A tyrosine lies among the strands of the lipopolysaccharide export system protein LptA from Pseudoalteromonadaceae, on a largely hydrophobic surface dotted with charges. This surface is the target of a 75-residue minibinder with two helices. All structures here, and the effect of every edit, are computed rather than measured.

The target sequence: MTNKLKKLLLIPSLLIAFSGAAAEQTGAQISISSDRQVGKLKDGVGIFEGNVEIVHGNRRITAERLEAHGGDTEGTVELIIATGKPAYFEEKQTDGTVMSASAEEVRYDVAKRFLTLNGEAEVTQAGQKVTAKSITYDMAQQLISAEKDENSTDRVHTILVPVENKKDNKGQP

The starting binder: QKKKKIKKKIKKAEKQHEEDQKILQKILKKAKKKAKKNGGSNPPAIIIITIIEIMKALSDFLYYFFVYQMLKKLQ

What does V67I do, given that the binder's Val67, on the second helix, has no lasting contact with the target? Predicted affinity stays about level. Ile67 finds no partner either, so its extra carbon probably goes unused.

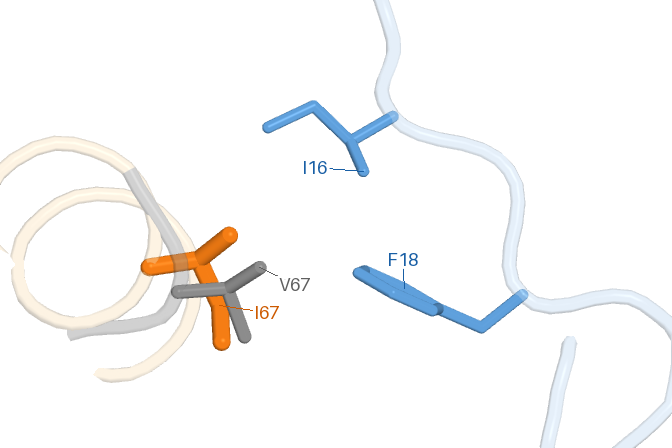
V67I near target Ile16 and Phe18, with the old side chain in gray, the new one in orange and target residues in blue. Here and below, any dashes link polar atoms that lie close in one sampled model; some don't hold up in repeat predictions, and the text doesn't count them.

The binder's Glu53 rests against target Met99 and the similarly charged Glu91, so how does E53V fare? It roughly ties with the running best, still the starting design. Val53 touches the same pair in a shifted pose, suggesting that the repulsion costs little.

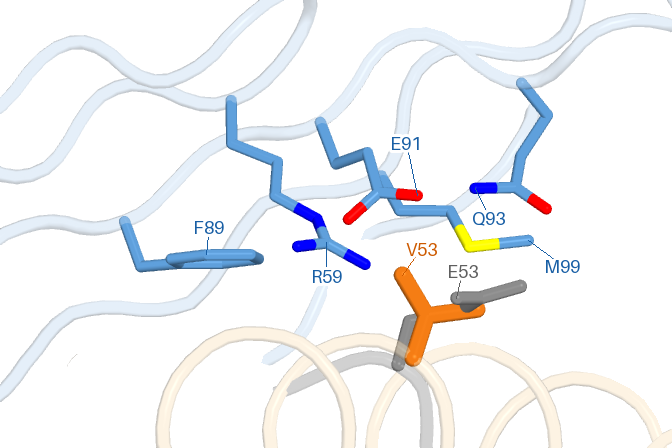
E53V with target Arg59, Glu91 and Met99.

What happens when L62E puts a charge where the binder's Leu62 meets target Ala68 and Ile80? The prediction hardly changes. The binder shifts, and Glu62 lies against target Val77 and Val110. Contacts gained and lost elsewhere may cancel.

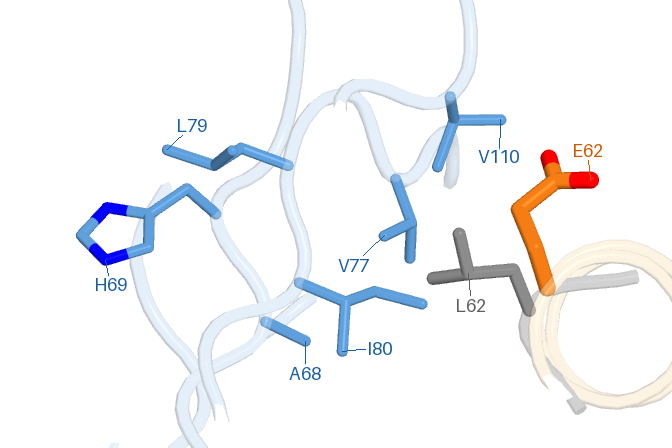
L62E with target Ala68, Val77, Ile80 and Val110.

Does S59M matter, when the binder's Ser59 only grazes target Tyr108? The mutant comes out about even. Met59 reaches target Tyr108 and Leu115, but the binder moves and its Ile52 leaves target Tyr137, perhaps offsetting the new packing.

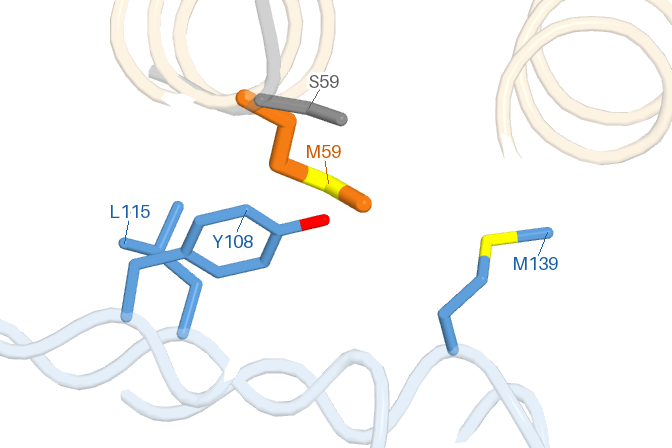
S59M with target Tyr108, Leu115 and Met139, the old binder overlaid on the new pose.

What comes of K9R+L71D, at two binder positions with no stable hold on the target? Predicted affinity is much the same. Although the pose shifts, neither Arg9 nor Asp71 engages the target, which likely explains the tie.

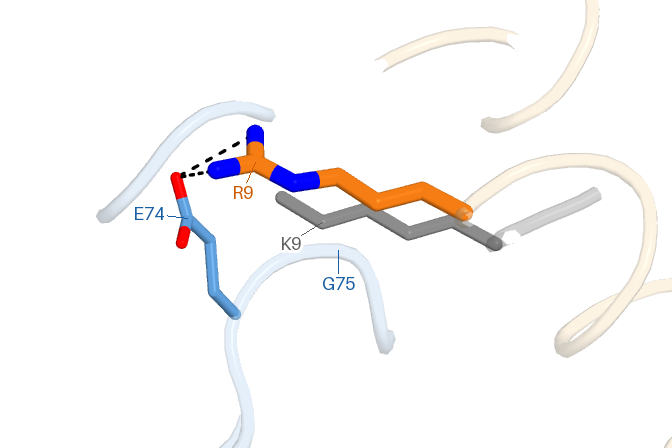
K9R with target Glu74 and Gly75.

The binder's Tyr64 leans on target Ile30 and His56, so where does Y64N leave the design? It comes out behind in the prediction. Asn64 makes no lasting contact, and the shifted binder loses packing at the far end of the same helix. A short amide probably cannot cover the surface that the ring does.

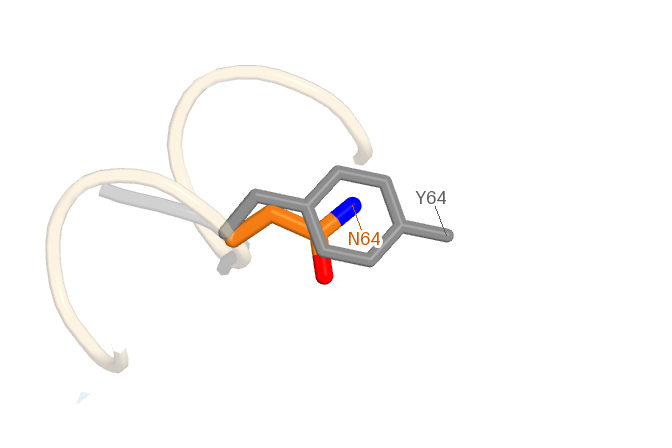
Y64N, with the old binder overlaid on the new pose.

How does L62Y fare, placing a ring where the binder's leucine touches target Ala68 and Ile80? Predicted affinity increases, and this mutant becomes the running best. Tyr62 keeps target Ile80, adds Gly70, Glu78 and Val110, and hydrogen bonds to the Gly70 backbone. A broad ring with a polar tip seems to suit this meeting of strands and loop better than leucine or glutamate does.

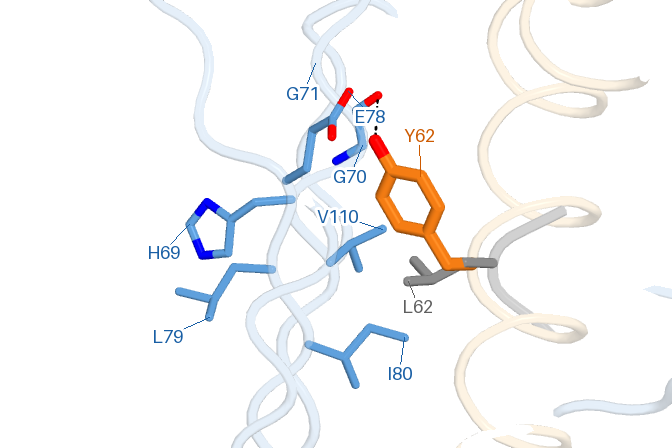
L62Y with target Gly70, Glu78, Ile80 and Val110.

What if I54E+Y62E replaces both that tyrosine and the binder's Ile54, which nestles against target Phe89, Ala101 and Leu115? Predicted affinity decreases sharply. In a shifted pose, Glu54 only brushes target Ile61 and Val106, while Glu62 holds nothing. A charge in a hydrophobic patch and the lost ring may both contribute, but their shares cannot be separated.

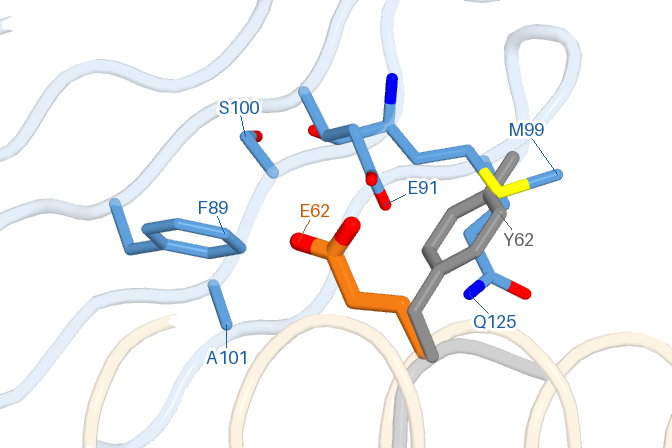
Y62E with target Phe89, Glu91 and Met99, the old binder overlaid on the new pose.

What does I27N+K72A bring, when the binder's Ile27 touches target Gln142 and its Lys72 has no regular partner? The mutant comes out ahead in the prediction, and both edits join Tyr62 in the running best. Asn27 stays against target Gln142, and Ala72 meets target Leu41. The binder's Leu24 and Lys73 also pick up target Tyr137 and Lys42, respectively. An amide may suit the polar glutamine and a methyl group the leucine, though neither edit can be credited alone.

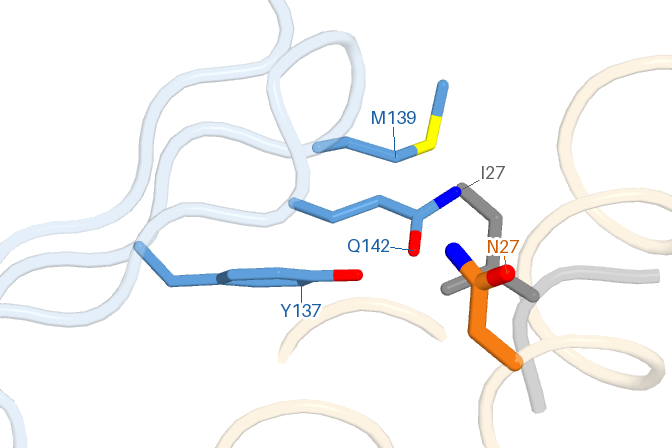
I27N with target Tyr137, Met139 and Gln142.

With the binder's Ile54 now against target Phe89, Leu115 and Leu117, and its Lys56 near the positive target Arg59, what follows from I54L+K56Q? Predicted affinity holds about steady, so the running best stands. Leu54 keeps the same partners and Gln56 hydrogen bonds to Arg59. The binder's Ala57 loses its packing, however, which may balance any gain.

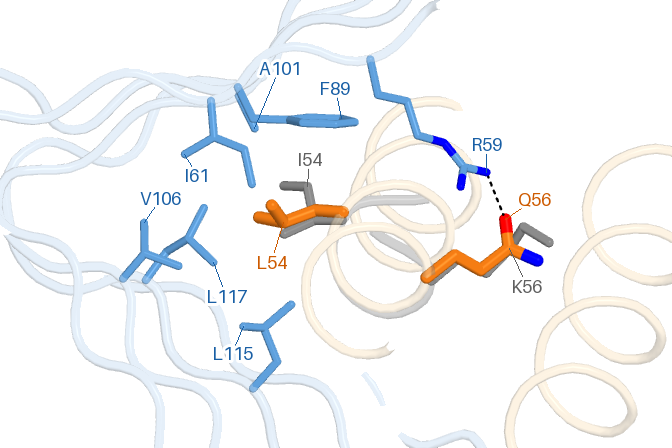
I54L+K56Q with target Arg59, Phe89, Leu115 and Leu117.

How does the binder take Y63E+Y64Q, given that its Tyr63 has no persistent contact and its Tyr64 touches target Ile30? The mutant falls far behind in the prediction. It adopts a different pose, with Gln64 against target Tyr137 and Glu63 unengaged. Losing the ring at 64 plausibly contributes, as with Y64N, but the new charge at 63 may also matter.

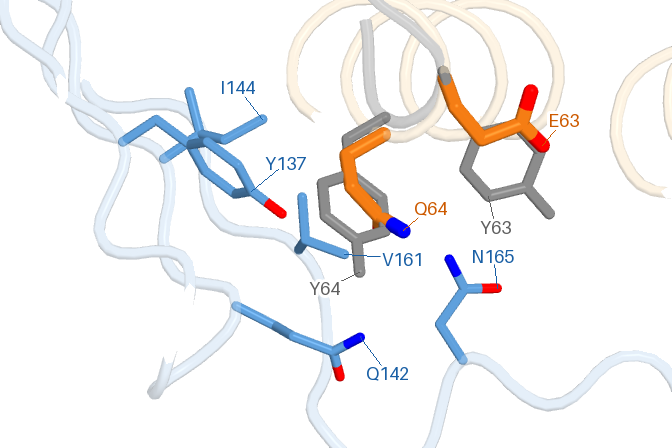
Y63E+Y64Q with target Tyr137, Gln142 and Ile144, the old binder overlaid on the new pose.

What about Y63L+Q69M, which changes that same Tyr63 along with the binder's Gln69, a neighbor of target Leu41 and Gly44? There is a large decrease in predicted affinity. Leu63 has no partner, Met69 lands on target Gln128 and Leu160, and the displaced binder loses its Tyr62 hydrogen bond. Methionine may favor another placement. Both mutants lacking Tyr63 fare badly, though its contacts offer no explanation.

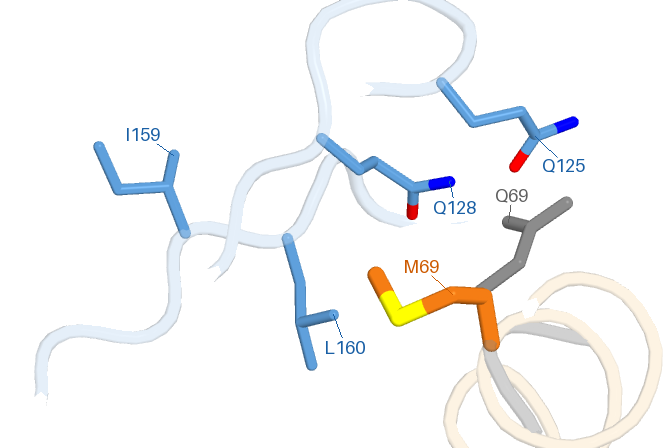
Q69M with target Gln128 and Leu160, the old binder overlaid on the new pose.

The binder's Ile48 touches target Ile144, and its Glu53 sits on target Met99 near Glu91, so what does I48L+E53K do? The prediction is about even, and neither edit is kept. Leu48 adds target Tyr137, while Lys53 forms a salt bridge with target Glu91 and a hydrogen bond with Gln93. Together with E53V, this suggests that charge at 53 matters little.

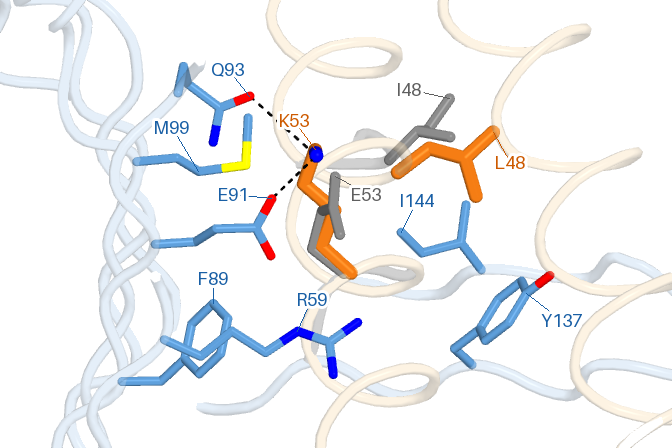
I48L+E53K with target Glu91, Gln93, Tyr137 and Ile144.

What is the effect of D20L, where the binder's Asp20, on the first helix, forms a salt bridge with target Arg113? Predicted affinity decreases steeply. Leu20 ends up against target Arg59, and the first helix loses contacts with target Met139, Tyr137 and Gln142. The salt bridge probably helps hold that helix in place.

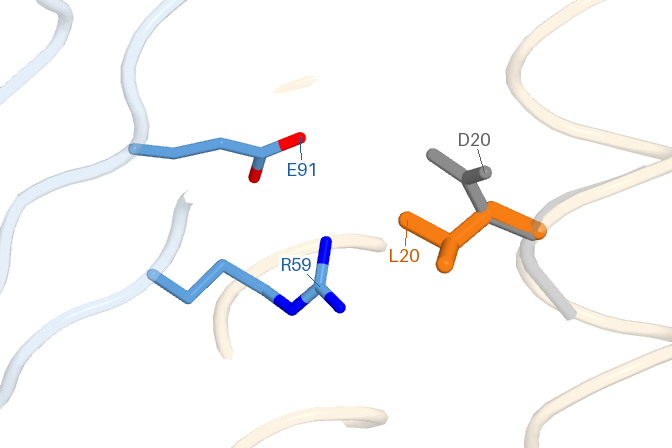
D20L with target Arg59 and Glu91, the old binder overlaid on the new pose.

And how does D20E+K34R fare, lengthening that acid while changing the binder's unengaged Lys34? It comes out behind in the prediction. In a different pose, Glu20 pairs with target Arg59, close to the negative Glu91, and Arg34 remains free. Aspartate's shorter reach may matter as well as its charge, although K34R cannot be ruled out.

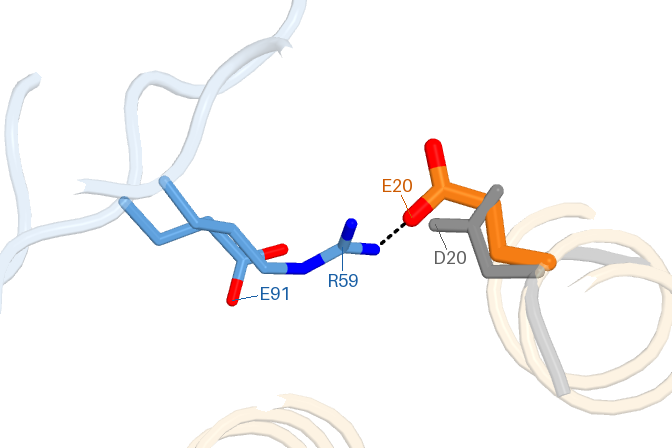
D20E with target Arg59 and Glu91, the old binder overlaid on the new pose.

The best design overall carries I27N+L62Y+K72A. It comes out far ahead of the start in the prediction, with a confidently modelled interface.

Its sequence: QKKKKIKKKIKKAEKQHEEDQKILQKNLKKAKKKAKKNGGSNPPAIIIITIIEIMKALSDFYYYFFVYQMLAKLQ

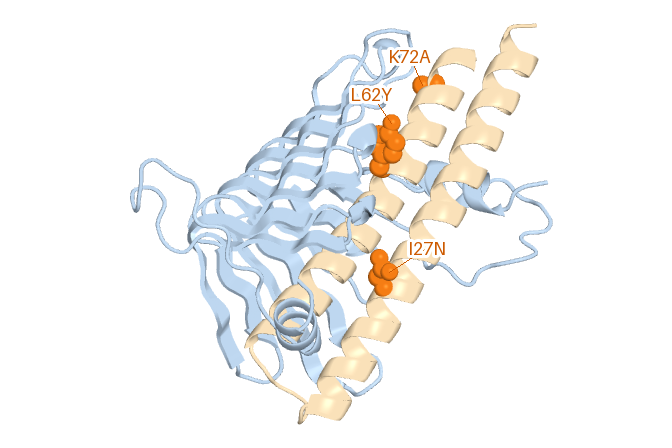
The final complex, with the target in pale blue, the binder in pale orange and the side chains changed by I27N+L62Y+K72A as orange spheres.

Against this target, the predictions favor a hydrophobic helical face laid along the strands. The binder's Ile51, Ile54, Met55, Leu58 and Phe61 cover a surface that includes target Tyr137, Leu115, Phe89, Tyr108 and Ile80, and leucine appears tolerable at 54. Further along, they favor tyrosine at 62, reaching the backbone of target Gly70, and an aromatic ring at 64 beside target Ile30. On the first helix, they favor aspartate at 20, facing target Arg113. Asparagine at 27 and alanine at 72 are supported only as a pair.

The changes to avoid, by these predictions, are replacing the binder's Asp20, trading Tyr64 for an amide, placing acids at 54 and 62 together, and altering Tyr63 along with Tyr64 or Gln69. An extra contact at 53 or 59 need not raise predicted affinity, so each gain should be weighed against what the rest of the interface gives up.